Shaping a nanobody against a fructose-like enzyme IIB

A tyrosine projects from a helix of the target, fructose-like phosphotransferase enzyme IIB component 2 from Bacillota, with nonpolar and acidic side chains around it. Every structure and outcome here is computed, and none rests on a binding measurement.

The target sequence: MKSQGFLFTMKVKKGGTAMKKKIVGLCACPAGIAHTYIVADKLEGEAKRMGYEAKVETQGFAGIENELTREDLNEASLIILANDIAISGEERFEGYEAKTVHSSMHEILHHAHEVIERFFEKEG

The starting nanobody: ELQLVESGGGLVQAGGSLTVSCAASGFTGGFLMEGWSRQAPGKERELVAAIRNSGRTLYADTVKGRFTISRDNAKNTLYLQMNSLKPEDTAMYYCAKQSPGSYGNFDYWGQGTQVTVSG

Modelled complex:
Amino acid sequence: MKSQGFLFTMKVKKGGTAMKKKIVGLCACPAGIAHTYIVADKLEGEAKRMGYEAKVETQGFAGIENELTREDLNEASLIILANDIAISGEERFEGYEAKTVHSSMHEILHHAHEVIERFFEKEG
Amino acid sequence: ELQLVESGGGLVQAGGSLTVSCAASGFTGGFLMEGWSRQAPGKERELVAAIRNSGRTLYADTVKGRFTISRDNAKNTLYLQMNSLKPEDTAMYYCAKQSPGSYGNFDYWGQGTQVTVSG
């Protein structure tokens, strides 16, 4: 007596995912109340235009906004520190030197594209 | 010529609410950031709220959760809704706008509207 079982085997197709690389930044400025936020917006906007995910912390009159977590730093391919003053919690960045670029708020305001591009060309 | 005119200030009891407005006329484009500052007698002017070109809002810790900045682009008007007011909020309130060429400073200011919180 033959019995037949039907076993339906479905191959799970791996979803195509285009994982964007992530850029994180920190902007801080002592006296220019709006400057910190304008530069942060420029950096985030340029990174997104170049196809990156972006998160930029600001330290200004509103305190720490959009604070970078350890998870953010670990996920990032590039960390840009655009601080014109000492930053709160700078020890967070210890151990991330290989993917950290120290810049200035002036450099990011005018040259964010080149800063990002130069880093990833070096990585190639 | 750009003019910024604040209005809506007045006397209000502690715990009350008040909305101040800033109407802009004469030149209406190109601002990167707009905000509200206040100055109490004997104190330095402090920025308490701002709205970025992106639409993101920022608040000083002393007003977070109580104040809300907003703008009506059709009326070219900036608002500050102030709730749960405290005597410490008593100040002259100034609106400010930052043009692209100013590089981090507000370069247009109104003449202010007085908010006085009693009790």
């Amino acid at each position: 007596m033959k019995s037949q079982g039907f076993l339906f085997t479905m191959k799970v197709k791996k979803g195509g995912t285009a994982m964007k690389k992530k850029i994180v930044g920190l902007c801080a400025c002592p006296a220019g109340i709006a400057h910190t936020y304008i530069v942060a917006d420029k950096l985030e906007g340029e990174a997104k235009r170049m196809g990156y995910e972006a998160k930029v912390e600001t330290q200004g009159f509103a305190g720490i906004e959009n604070e970078l977590t350890r998870e953010d730093l670990n996920e990032a391919s590039l960390i840009i520190l655009a601080n014109d003053i000492a930053i709160s919690g700078e020890e967070r960045f210890e151990g991330y030197e290989a993917k950290t670029v120290h810049s200035s708020m002036h450099e990011i305001l005018h040259h964010a594209h080149e800063v990002i591009e130069r880093f990833f060309e070096k990585e190639g | 010529e750009l003019q910024l005119v604040e209005s809506g200030g007045g006397l209000v009891q502690a715990g009350g609410s008040l909305t101040v407005s800033c109407a802009a006329s004469g030149f209406t484009g190109g601002f990167l950031m707009e905000g509200w500052s206040r100055q109490a007698p004997g104190k330095e002017r402090e920025l308490v709220a701002a709205i970025r070109n992106s639409g993101r809002t920022l608040y000083a810790d002393t007003v977070k959760g109580r104040f809300t900045i907003s703008r009506d682009n059709a009326k070219n008007t900036l608002y500050l809704q102030m709730n749960s007011l405290k005597p410490e909020d008593t100040a002259m309130y100034y609106c400010a706008k930052q043009s692209p060429g100013s590089y981090g400073n507000f370069d247009y200011w109104g003449q202010g509207t007085q908010v006085t919180v009693s009790g």

Numbering runs sequentially along each chain and follows no antibody scheme. All substitutions are in the binder.

What does L32I+M33D do in CDR1, where Leu32 touches target Ile38 and Met33 rests on target Ala34 and Tyr37? The modelled interface deteriorates sharply, leaving no reliable placement for the binder. A charge against nonpolar surface is the likelier cause, though the substitutions are not separated.

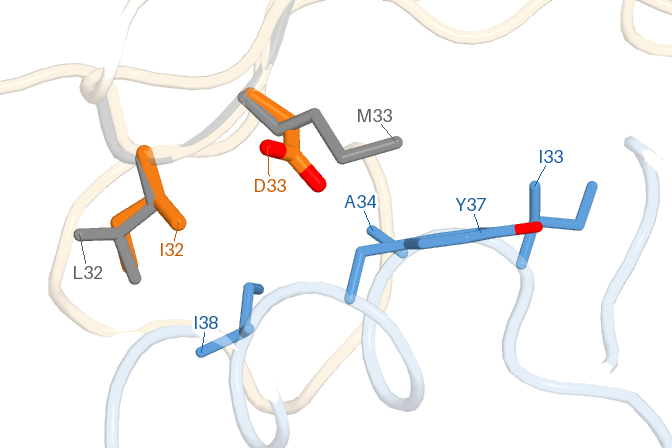
L32I+M33D overlaid on the earlier pose near target Ala34, Tyr37 and Ile38, with old side chains gray, new ones orange and target residues blue. Throughout, dashed lines are the polar contacts of just the one model drawn; the discussion ignores those that don't recur across predictions.

How does R52I fare in CDR2, given that Arg52 lies against target Tyr37 and forms a salt bridge with Asp41? The predicted effect is positive, making this the best design so far. Ile52 contacts target Tyr37 and Ile38, while binder Ser54 and Arg56 take over Asp41. Hydrophobic packing probably suits this spot, with neighbors meeting the charge.

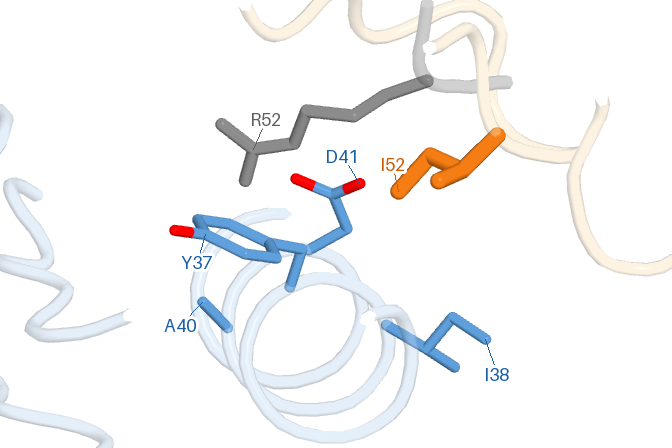
R52I beside target Tyr37, Ile38 and Asp41.

Do the hydroxyls removed by Y59F+Y103F matter, when Tyr59 grazes target Phe61 and Ala62, and CDR3's Tyr103 meets target Ala31 and His35? The modelled interface is essentially unchanged, and neither substitution is kept. Phe59 stays peripheral and Phe103 retains His35, so both hydroxyls seem dispensable.

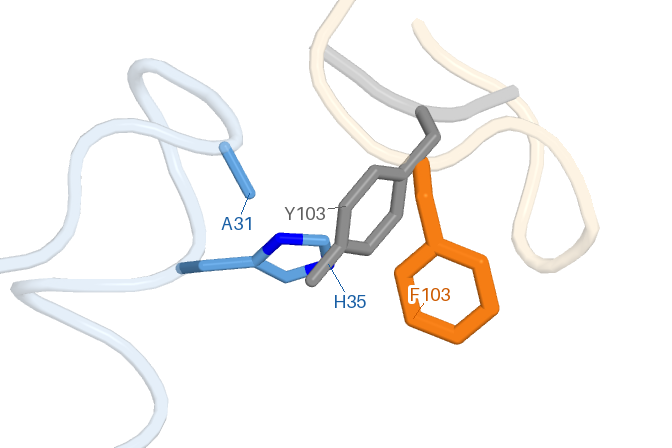
Y103F beside target Ala31 and His35.

What about R56T+Y103L, which replaces that same CDR3 ring and an arginine engaging target Tyr37 and Asp41? The predicted effect is negative. Thr56 offers Asp41 a hydrogen bond in place of a salt bridge, and Leu103 only brushes target Gly32 and His35. Either loss could be responsible.

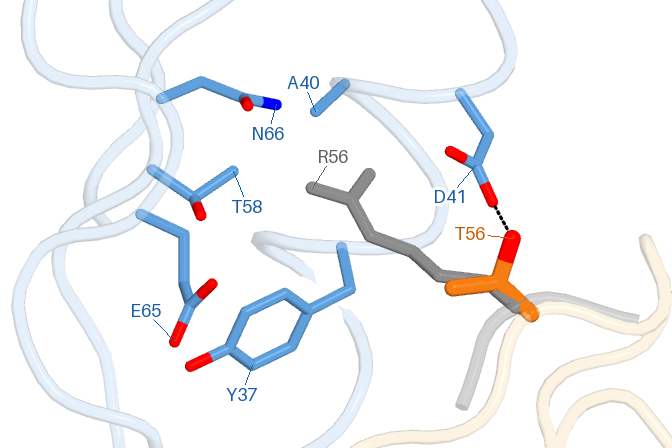
R56T with target Tyr37, Asp41 and Glu65.

Does side-chain branching count in I52L, where Ile52 sits against target Tyr37 and Ile38? The predicted effect is neutral, so isoleucine stays. Leu52 keeps Tyr37 but loses Ile38, suggesting some latitude for aliphatic residues of this size.

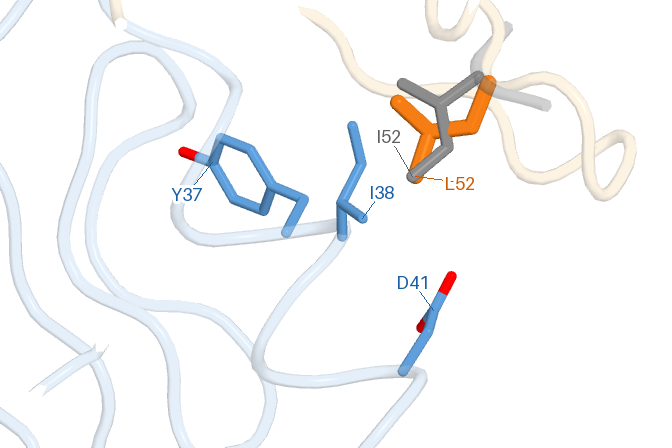
I52L near target Tyr37, Ile38 and Asp41.

And if I52D brings an acid to those same two target residues? The modelled interface deteriorates severely, and no dependable complex emerges. Aspartate would probably shed water without compensation and repel target Asp41.

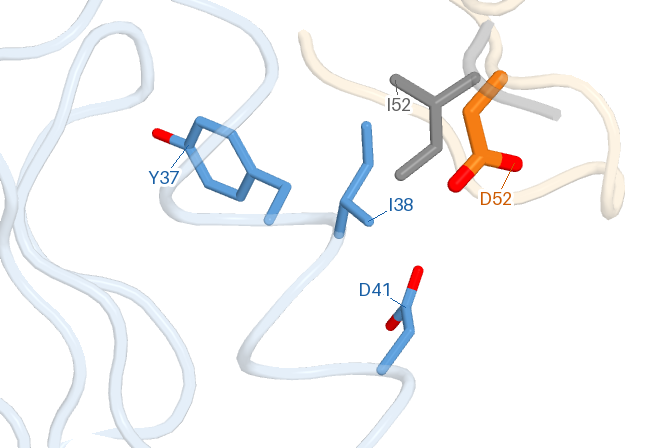
I52D overlaid on the earlier pose near target Tyr37, Ile38 and Asp41.

What follows from R56H, where the arginine leans on target Tyr37 and pairs with Asp41? This candidate has a strongly negative predicted effect, and its docking is uncertain. Histidine, shorter and mostly uncharged, probably cannot reproduce the salt bridge.

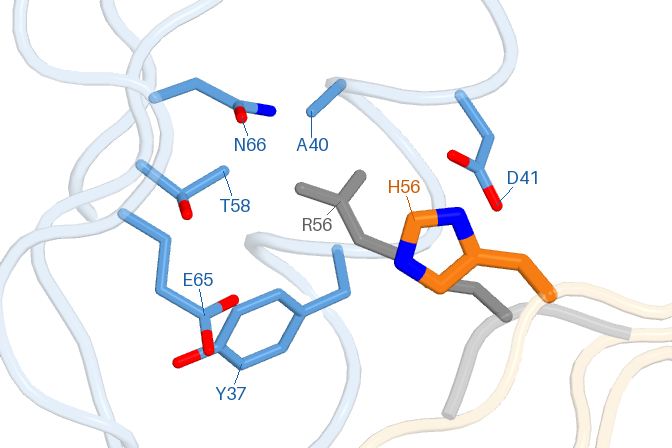
R56H with target Tyr37, Asp41 and Glu65.

How does S54L affect CDR2, where Ser54 touches and hydrogen-bonds to target Asp41? The modelled interface deteriorates greatly, with no convincing arrangement of the partners. Leucine cannot supply that bond and may crowd the carboxylate.

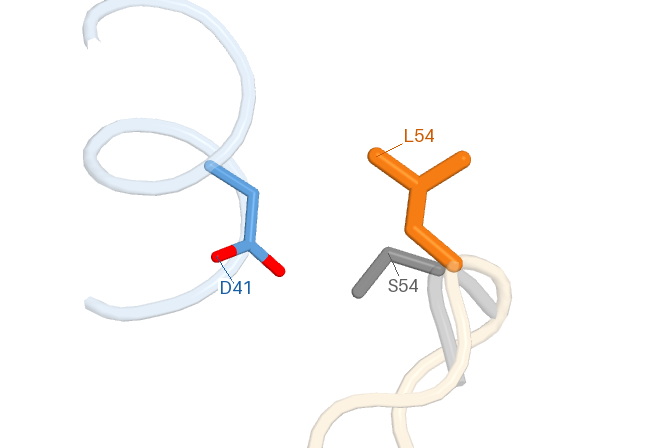
S54L beside target Asp41.

What happens with L58M, at a CDR2 leucine spanning target Tyr37 and Phe61? The modelled interface improves, and Met58 joins Ile52 in the best design so far. It keeps both rings and reaches target Ala62, while binder Arg56 gains a salt bridge to target Glu65 and leaves Tyr37. A longer, more flexible chain may fit better between helix and loop.

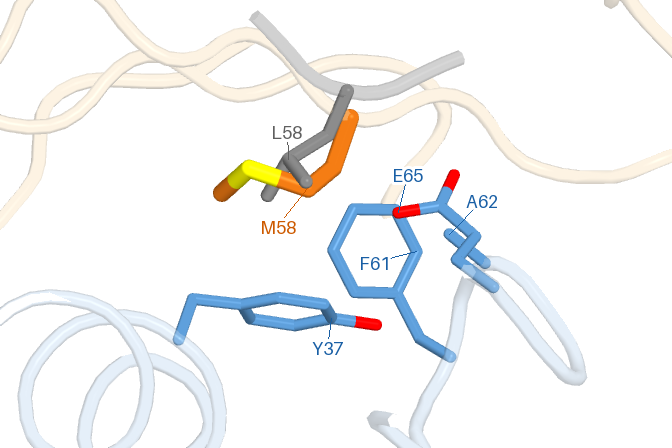
L58M among target Tyr37, Phe61, Ala62 and Glu65.

Where does S54G+Y59N lead, changing the serine bonded to target Asp41 and the tyrosine skimming target Phe61 and Ala62? The predicted effect is strongly negative, and the binder cannot be placed with confidence. Losing the hydrogen bond, loosening the loop or removing a ring that supports the binder's fold could each contribute.

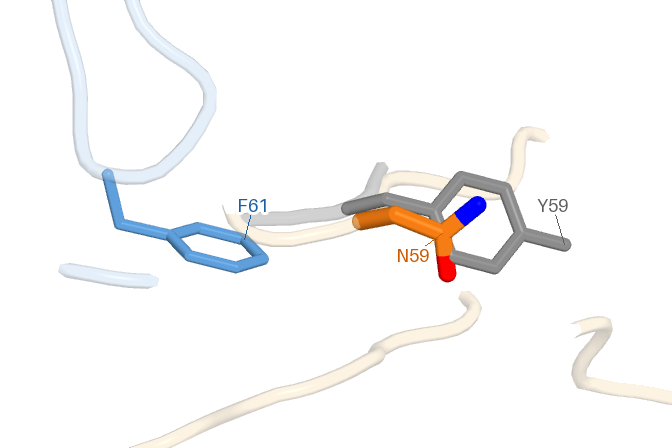
Y59N near target Phe61.

What does Q98V+G104Y do in CDR3, where Gln98 scarcely reaches target Ala34 and Gly104 shares a backbone hydrogen bond with target Ile33? The modelled interface improves, and both substitutions are carried forward. Val98 rests on Ala34, while Tyr104 covers target Ala34, His35 and Leu109. Added nonpolar contact is a plausible reason, but this candidate alone cannot divide the credit.

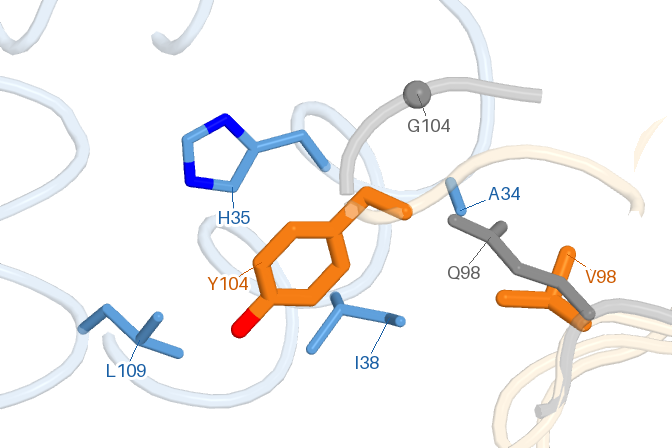
Q98V+G104Y near target Ala34, His35 and Leu109, with the old binder overlaid on the new pose.

How does a ring fare in I52F, now that Ile52 touches target Tyr37, Ile38 and Asp41? A large negative effect is predicted. Phe52 meets the same residues, but the binder shifts: its Ala50 leaves target Phe61, and its Arg56 loses target Thr58 and Glu65. The extra bulk seems to displace neighboring contacts.

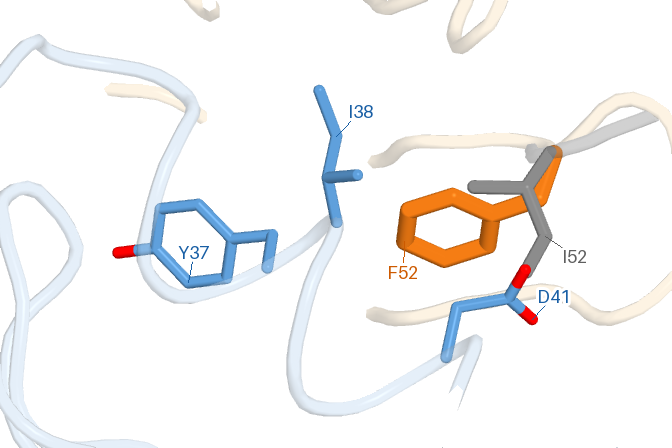
I52F near target Tyr37, Ile38 and Asp41, with the old binder overlaid on the new pose.

What if I52F+Y59F pairs that substitution with a change at Tyr59, which lightly touches target Phe61, Ala62 and Glu65? Against the best design so far, the modelled interface again deteriorates sharply, this time without a trustworthy pose. Phe52 is the likelier cause, given its effect alone.

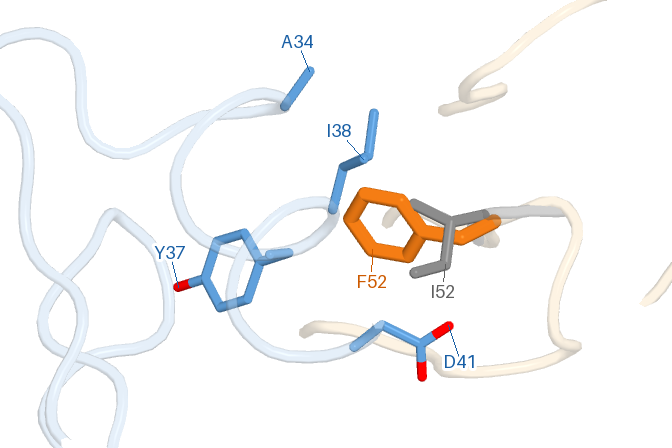
I52F overlaid on the earlier pose near target Ala34, Tyr37, Ile38 and Asp41.

What does reversing a charge with R56E do, when Arg56 now hydrogen-bonds to target Thr58 and pairs with Glu65? The predicted effect is negative. Glu56 lies close to target Asp41 and Glu44, so repulsion probably replaces attraction.

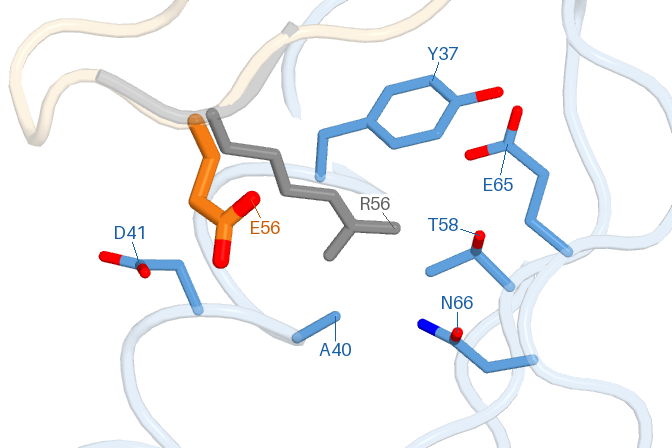
R56E with target Asp41, Thr58 and Glu65.

What comes of Y104G, which removes the ring lying on target Ala34, His35 and Leu109? The modelled interface holds about level, and Tyr104 stays. Gly104 makes backbone hydrogen bonds with target Ile33 and Ala34, which may offset the lost packing. Because Val98 remains, this suggests that Q98V supplies much of the earlier gain.

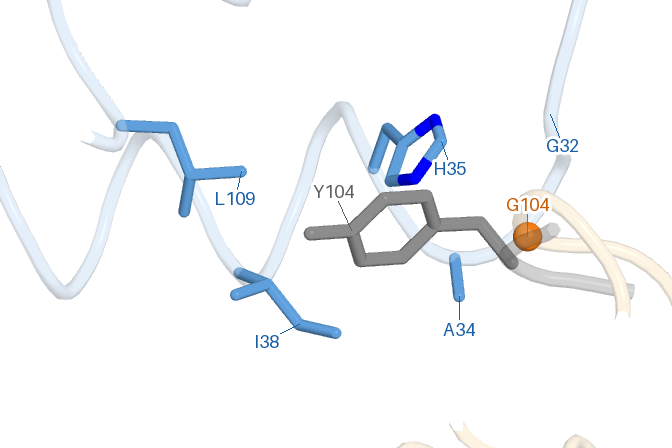
Y104G near target Ala34, His35 and Leu109.

And how does Y104W fare, enlarging the ring over that same patch? Little change is predicted, so tyrosine is again retained. Trp104 adds contacts with target Gly32 and Ile38 and backbone bonds to Ile33 and Ala34. The contacts do not explain why no benefit follows.

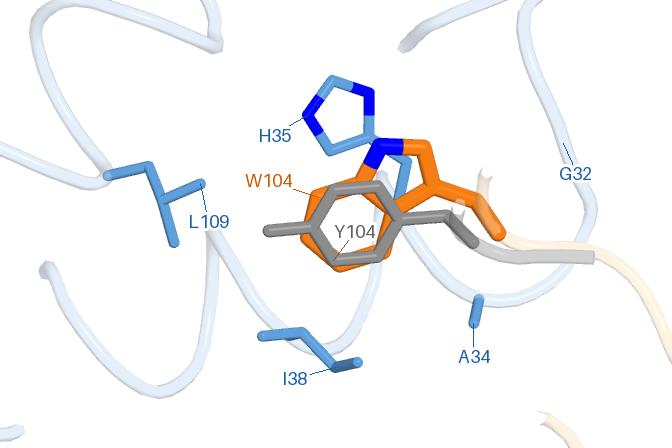
Y104W among target Gly32, Ala34, His35, Ile38 and Leu109.

The best design overall carries R52I+L58M+Q98V+G104Y. Its modelled interface improves greatly on the start, although it is predicted with only moderate confidence.

Its sequence: ELQLVESGGGLVQAGGSLTVSCAASGFTGGFLMEGWSRQAPGKERELVAAIINSGRTMYADTVKGRFTISRDNAKNTLYLQMNSLKPEDTAMYYCAKVSPGSYYNFDYWGQGTQVTVSG

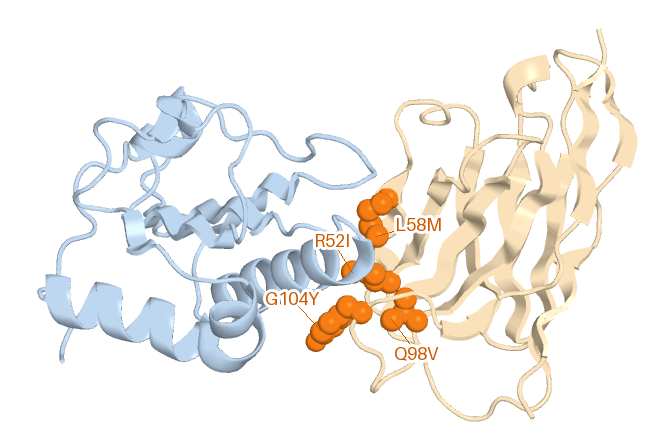
The whole final complex, with the target pale blue, the binder pale orange and the side chains that differ from the start as orange spheres.

What, then, does this target want? The predictions favor nonpolar cover for target Tyr37, Ile38 and Phe61, with a medium-sized aliphatic residue at binder position 52 and methionine at 58. Binder Met33, Leu47, Ala50 and Phe106 extend the packing, which also takes in target Ile33 and Ala34. Valine appears useful at binder position 98, while 104 accepts either glycine's backbone bonding or the ring of tyrosine or tryptophan.

Along the target's acidic edge, the predictions favor a small hydrogen-bond donor at binder position 54, facing Asp41, and a long, positively charged arginine at 56, within reach of Glu65. They disfavor acids at 52 and 56, phenylalanine at 52, histidine at 56 and leucine at 54. An acid at binder position 33 also looks risky, though that evidence comes only from a paired substitution.